Interface mutations in a minibinder against a putative pantothenate kinase

Target, a putative pantothenate kinase from Peptoniphilus: MNIKSQEEILNIIKNIEKRPIIIGVTGRVSIGKSTFAGELHDLLKENGYSSNILSTDHFLYSNRDLESKKIEDPRGFPKSYDSDKFKDALLNIKNNKNVEHPVYSHTTYDILDEVQTYTVCDINIVEGVNIFYNNRDEVSFQDFYDLVFFLDTDKENTWNWYLKRVHFHIDECHDEDNFFYPFKSMSDEDIERESKKYWDGINDLNDVKFIEPTKSLSDYVVNFDSNHEIISIEKVKK

Starting binder, 69 residues: MKQRKTLIKLYKIFKQHHLGFYKIAGLDVDEAKKMNKMIRKLEKDPNSLSDEEVNKIDIDYTLFAFAPQ

The two are predicted to dock like this:
Amino acid sequence: MNIKSQEEILNIIKNIEKRPIIIGVTGRVSIGKSTFAGELHDLLKENGYSSNILSTDHFLYSNRDLESKKIEDPRGFPKSYDSDKFKDALLNIKNNKNVEHPVYSHTTYDILDEVQTYTVCDINIVEGVNIFYNNRDEVSFQDFYDLVFFLDTDKENTWNWYLKRVHFHIDECHDEDNFFYPFKSMSDEDIERESKKYWDGINDLNDVKFIEPTKSLSDYVVNFDSNHEIISIEKVKK
Amino acid sequence: MKQRKTLIKLYKIFKQHHLGFYKIAGLDVDEAKKMNKMIRKLEKDPNSLSDEEVNKIDIDYTLFAFAPQ
Repeated sequence: MNIKSQEEILNIIKNIEKRPIIIGVTGRVSIGKSTFAGELHDLLKENGYSSNILSTDHFLYSNRDLESKKIEDPRGFPKSYDSDKFKDALLNIKNNKNVEHPVYSHTTYDILDEVQTYTVCDINIVEGVNIFYNNRDEVSFQDFYDLVFFLDTDKENTWNWYLKRVHFHIDECHDEDNFFYPFKSMSDEDIERESKKYWDGINDLNDVKFIEPTKSLSDYVVNFDSNHEIISIEKVKK
Repeated sequence: MKQRKTLIKLYKIFKQHHLGFYKIAGLDVDEAKKMNKMIRKLEKDPNSLSDEEVNKIDIDYTLFAFAPQ
């Protein structure tokens, strides 16, 4: 994060005096929400603030729950989240209470049989593709957030970054137990074609239907270039 | 083979959700049903499908599982 962007973000946050606060970080898949949340956390720590990060991924329904509830929406769509559990987490944070939550694994693509404790801080960063919707596709959680950053870029950039991540996982695959093992025999053209089917049908659909409309519910838009560098931070006109 | 067991594990986790994706995305639902039928054959007999058949279905399920990440 460049120095001008750091100064701008710090000025925005220092004008919020109440504690605890919740800062939302949202945007489409592959925009770098987790990276931005981590950089924001590091910036706040360097400037004497207490902060922590909670991912909304941990509030996805388990695959068993999705199956038993007959939820056909892909993971990342509002109906795939246990919104009652997420609401309880936000309420606990607002009441300065720690949160015990399930753990989502990006390796197994499921909720693990374990629980972690989120430790509430003065500044609580909540990041995910869905920070606003209940499990009935309704905006329900806007009033929990004291500040929301919407991360944005040209759609082509997020597709290119997603495809690079697919290639990264193929390159890191060294054994038959890795889900990406069958990809090692594919051409780059075939990898791109197959990946695009799922990108369009899941990620772009989620963006158009649910994620992009939440830009107008946010306080600031953080714009990135093709090199993943912040080029502007613009206040949303309401 | 480990790959066949991995695919059966993915199927048991995602079978309804994967079919639902094809419906929501406007893809060929009959193709998804065909994949699920082939995996059910694989559960009964590990040799009922060729390595090529297993690879194609495994790629499809893996991309489905990975996409929202």

The binder meets the target mainly through helices 1 and 3. The site includes a hydrophobic stretch from target F179 to M186, a helix bearing K197, Y198 and I202, and a charged region from E67 to R75. All structures are predicted, and the binding outcomes are computed from their interfaces, not measured. Each design is made from and compared with the current lead, initially the starting binder.

G20Y+F21V ranks far lower. Binder G20, in helix 1, only grazes target E72, whereas its neighbour F21 rests on target P74, Y198, G201 and I202. The mutant cannot be placed reliably on the target. Valine may be too short to replace the ring, but this pair alone cannot separate the two mutations.

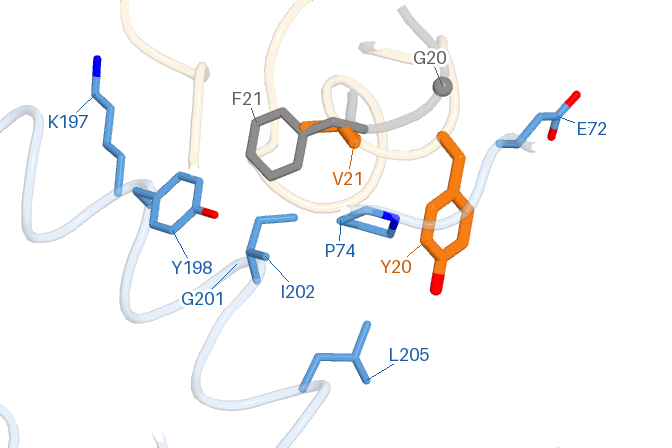
G20Y+F21V, with old side chains in gray, new ones in orange and target residues, including E72, P74, Y198 and I202, in blue. Dashes in these pictures mark polar contacts in a single prediction; only those that persist from model to model count as bonds in the text.

K2N+I59W is predicted to bind much more weakly. Binder K2 lies at the fringe of target E176 and D177, while I59 in helix 3 sits against target P182, F183 and M186. No dependable complex emerges. Tryptophan could crowd that patch, and losing lysine could weaken attraction to the acidic pair.

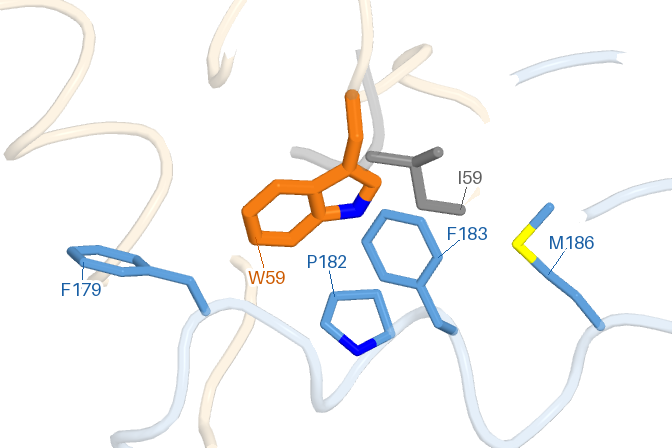
I59W laid onto the earlier pose, beside target F179, P182, F183 and M186.

T62M is predicted to be severely damaging. In helix 3, binder T62 hydrogen-bonds to the backbone of target F179 and nestles among F179, F180 and F183. The mutant's placement is uncertain, but methionine lacks the hydroxyl and is probably too long for this space.

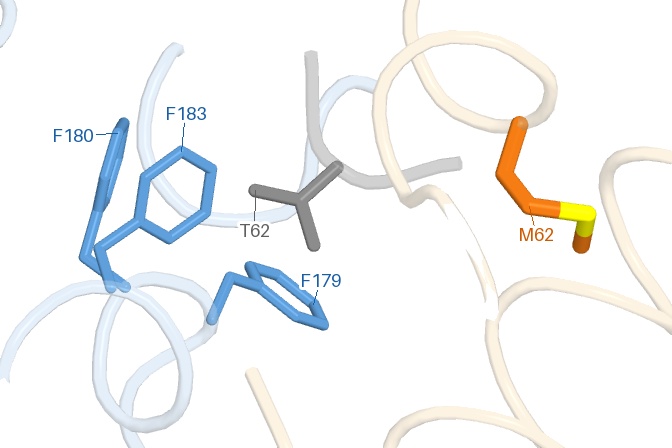
T62M laid onto the earlier pose, with target F179, F180 and F183.

Y22E ranks far below the current lead. Binder Y22, in helix 1, makes only marginal contact with target K197 and Y198, and the mutant has no trustworthy binding mode. So light a contact does not explain so large a loss.

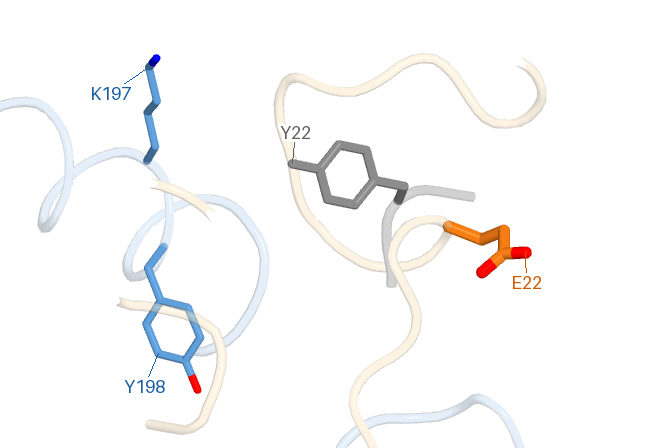
Y22E beside target K197 and Y198.

With H18N, predicted binding is much weaker. Binder H18, also in helix 1, just brushes target Y198, and the asparagine variant has no reliable pose. The ring may support local packing, although the contacts do not establish this. The starting binder remains the current lead.

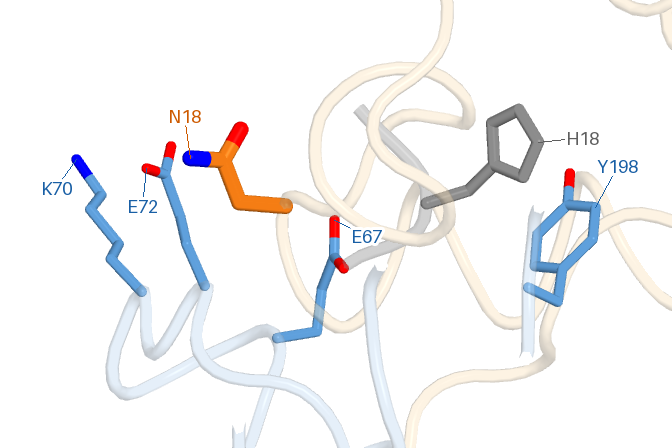
H18N laid onto the earlier pose, with target E67, K70, E72 and Y198.

T6N ranks higher and becomes the current lead. Early in helix 1, binder T6 scarcely reaches target F179; asparagine lies against that ring and hydrogen-bonds to the backbone of target E176 and D177. Its longer reach and amide group plausibly secure this loop. Elsewhere, binder F14 trades target N63 for Y109, and binder H17 leaves target D73 and P74 while gaining L66.

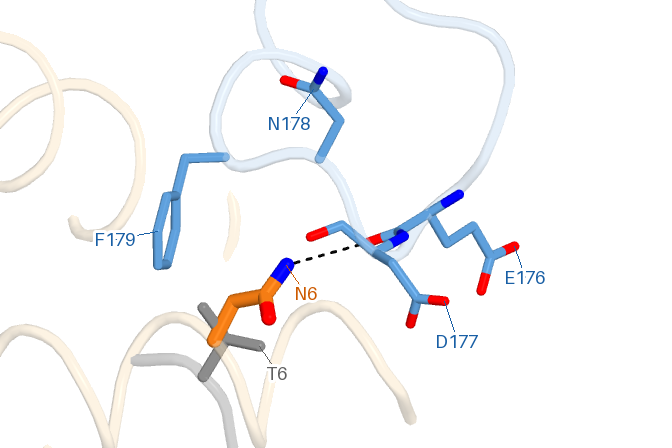
T6N with target E176, D177, N178 and F179.

L27P is predicted to bind more weakly and is not kept. Binder L27, in the loop after helix 1, lightly touches target K197, while proline makes no lasting contact. Binder A25 gains contact with target G201, but the loss of leucine or proline's backbone constraint may cost more.

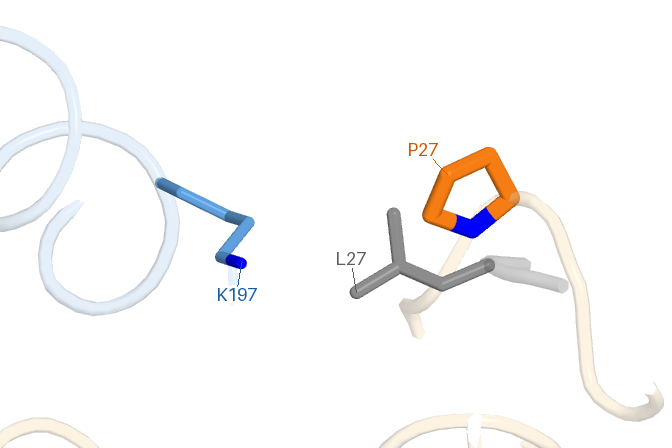
L27P near target K197.

A25G leaves the ranking about the same and is not carried forward. This helix 1 position gives up a faint contact with target G201. Binder Q16 and I24 gain contacts while binder K2 and N6 lose some, and the methyl group appears dispensable.

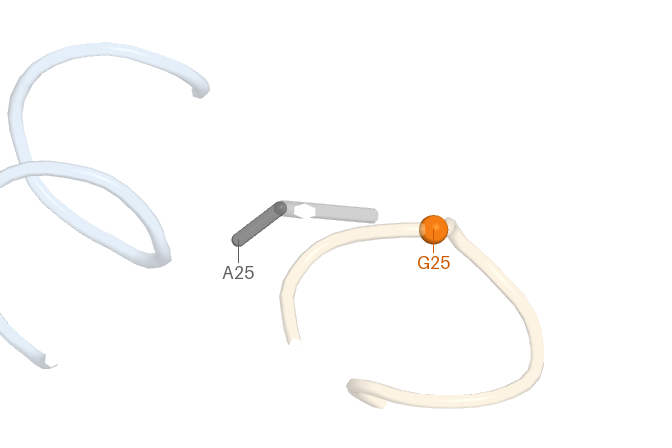
A25G, with the old binder laid onto the new pose and no target residue close enough to draw.

P68Q is predicted to be advantageous and joins T6N in the current lead. At the end of helix 3, binder P68 leans on target R75. Glutamine keeps that contact, adds target P74 and hydrogen-bonds to the R75 backbone, a bond that proline's side chain cannot make. This seems to outweigh hydrogen bonds lost at binder D60, T62 and Q69, the last of which gains one to target Y109.

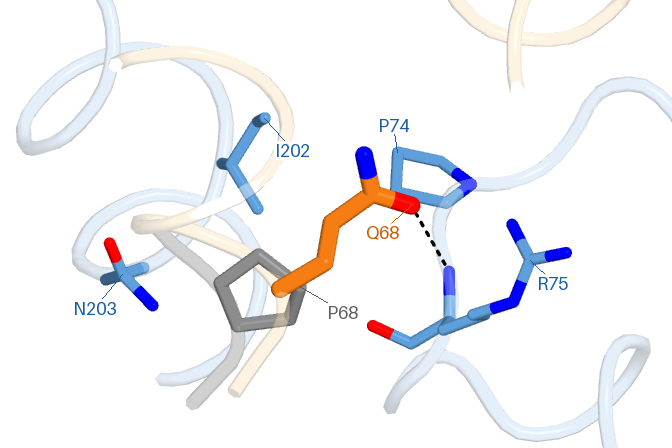
P68Q among target P74, R75, I202 and N203.

F14Y is predicted to be tolerated, with no clear gain. Either ring at this helix 1 position lies against target R75 and Y109, and the added hydroxyl finds no hydrogen bond to the target. The current lead keeps F14.

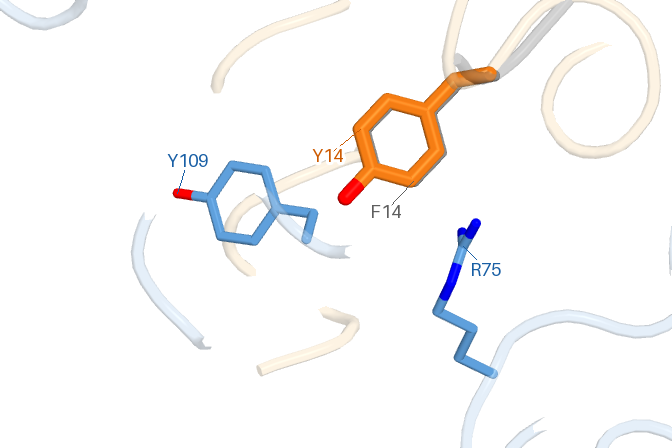
F14Y with target R75 and Y109.

I59R ranks about level with the current lead and is not retained. Arginine preserves the contacts with target P182, F183 and M186 and adds a hydrogen bond to the P182 backbone. Its flexible aliphatic stem probably stands in for isoleucine. Rigid tryptophan may not fit as easily, although K2N confounds that earlier result.

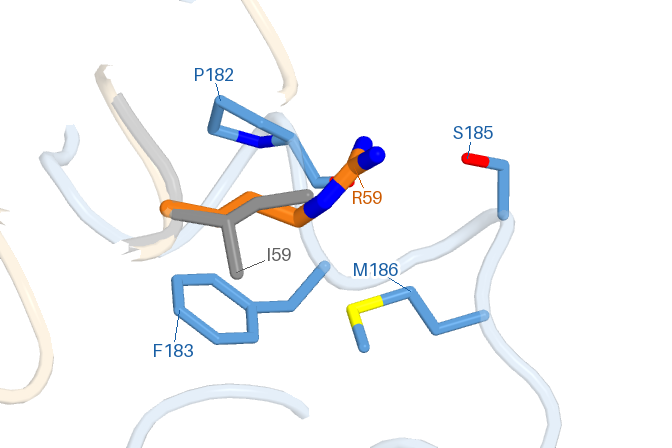
I59R with target P182, F183, S185 and M186.

Predicted binding changes little with L63T, so leucine stays. Binder L63, in helix 3, spans target F183, E194, S195 and Y198, whereas threonine reaches only E194 and Y198. New contacts from binder Y22 to target Y198 and from binder I59 to target E194 may compensate.

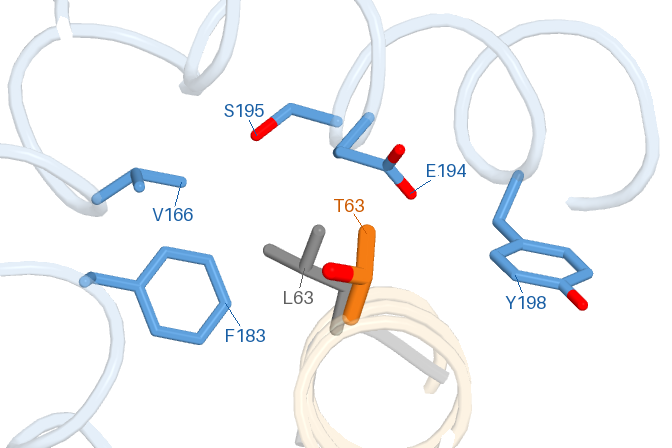
L63T with target V166, F183, E194, S195 and Y198.

H17Q+H18F is predicted to bind more tightly, and both mutations enter the current lead. Binder Q17 retains the hydrogen bond that H17 makes to the target I71 backbone but sheds contacts with target L66 and E72. Binder H18, which by this stage hydrogen-bonds to target Y198, gives way to a phenylalanine that only skims it. These contacts do not explain the gain, and neither mutation can be credited alone. Together with H18N, the result suggests that a ring suits position 18.

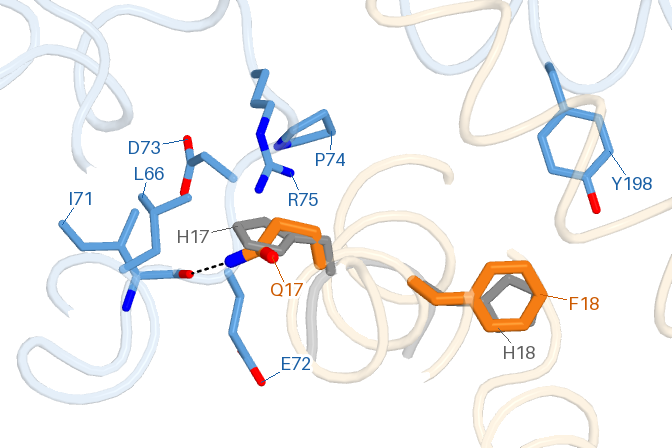
H17Q+H18F with target residues including L66, I71, E72 and Y198.

G20Y on its own makes little difference to the ranking and is not kept. Tyrosine lies along target E72 and D73, where glycine hardly makes contact, but binder Q16 loses its hydrogen bonds to the target backbone, possibly cancelling the benefit. This tolerance points to F21V as the likelier cause of the loss in G20Y+F21V, although the backgrounds differ.

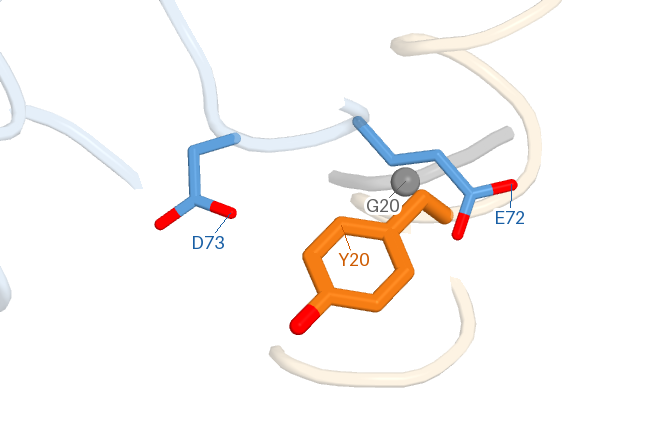
G20Y beside target E72 and D73.

D58L ranks higher and is carried forward. In helix 3, binder D58 sits just at the edge of target F179 and P182. Leucine settles onto P182, as does binder N55, and binder L27 gains contact with target K197. A nonpolar side chain probably suits the proline ring better than a carboxylate, which is costly to take out of water.

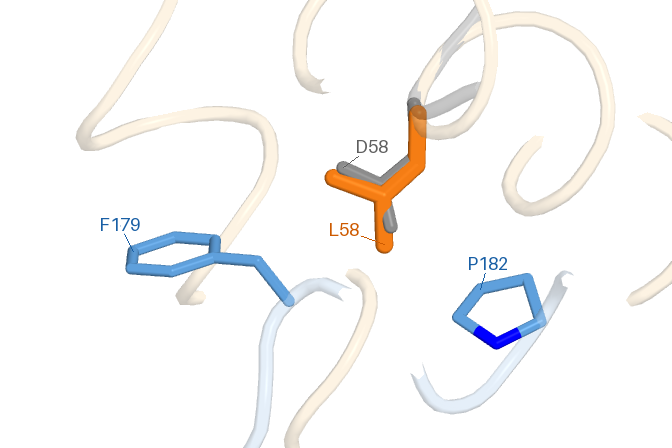
D58L with target F179 and P182.

Q16R is predicted to be roughly neutral, leaving the current lead unchanged. In helix 1, binder Q16 hydrogen-bonds to the backbone of target L66 and I71. Arginine replaces these bonds with a salt bridge to target E67 and contacts along K70, I71 and E72, apparently an even exchange.

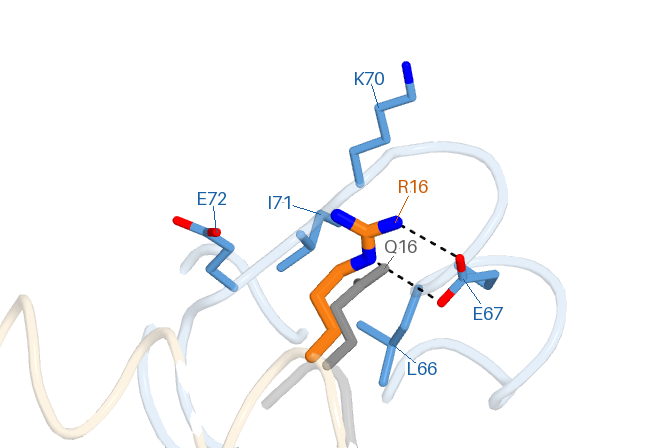
Q16R with target L66, E67, K70, I71 and E72.

The best design overall is T6N+H17Q+H18F+D58L+P68Q, which ranks far higher than the start and has a confidently predicted interface.

Its sequence: MKQRKNLIKLYKIFKQQFLGFYKIAGLDVDEAKKMNKMIRKLEKDPNSLSDEEVNKILIDYTLFAFAQQ

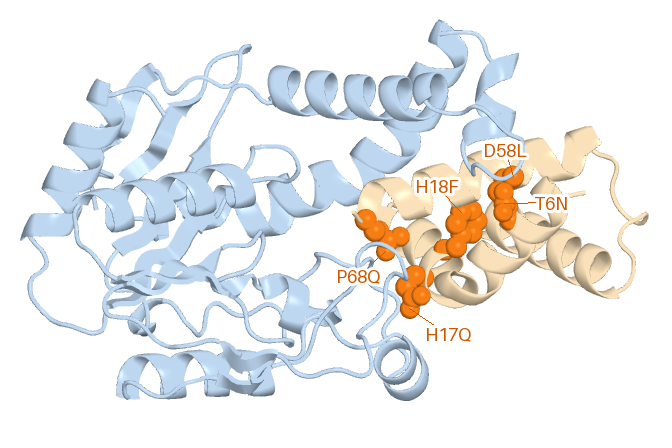
The final complex, with the target in pale blue, the binder in pale orange and side chains that differ from the start as orange spheres.

The predictions favor a binder that covers the target's hydrophobic surfaces with side chains of fitting size. Binder F21, F64 and A67 cover target Y198 and I202, and binder L58, I59, T62 and L63 line the patch around target P182 and F183. Binder F66 reaches target Y162, V166 and F180, although it is untested, as are F64 and A67. Position 58 prefers leucine to aspartate, position 62 prefers the small hydroxyl-bearing threonine to methionine, and rings appear to suit positions 18, 21 and 22.

Around this core, the predictions favor amides that hydrogen-bond to the target's loop backbone, most clearly binder N6 and Q68, with Q17 supported only alongside F18. Binder positions 14, 16, 20, 25, 59 and 63 accept the single mutations tried without clear benefit, so an added contact need not tighten predicted binding. The mutations to avoid are H18N, Y22E, T62M and L27P and, less certainly because they occur only in pairs, F21V and either member of K2N+I59W.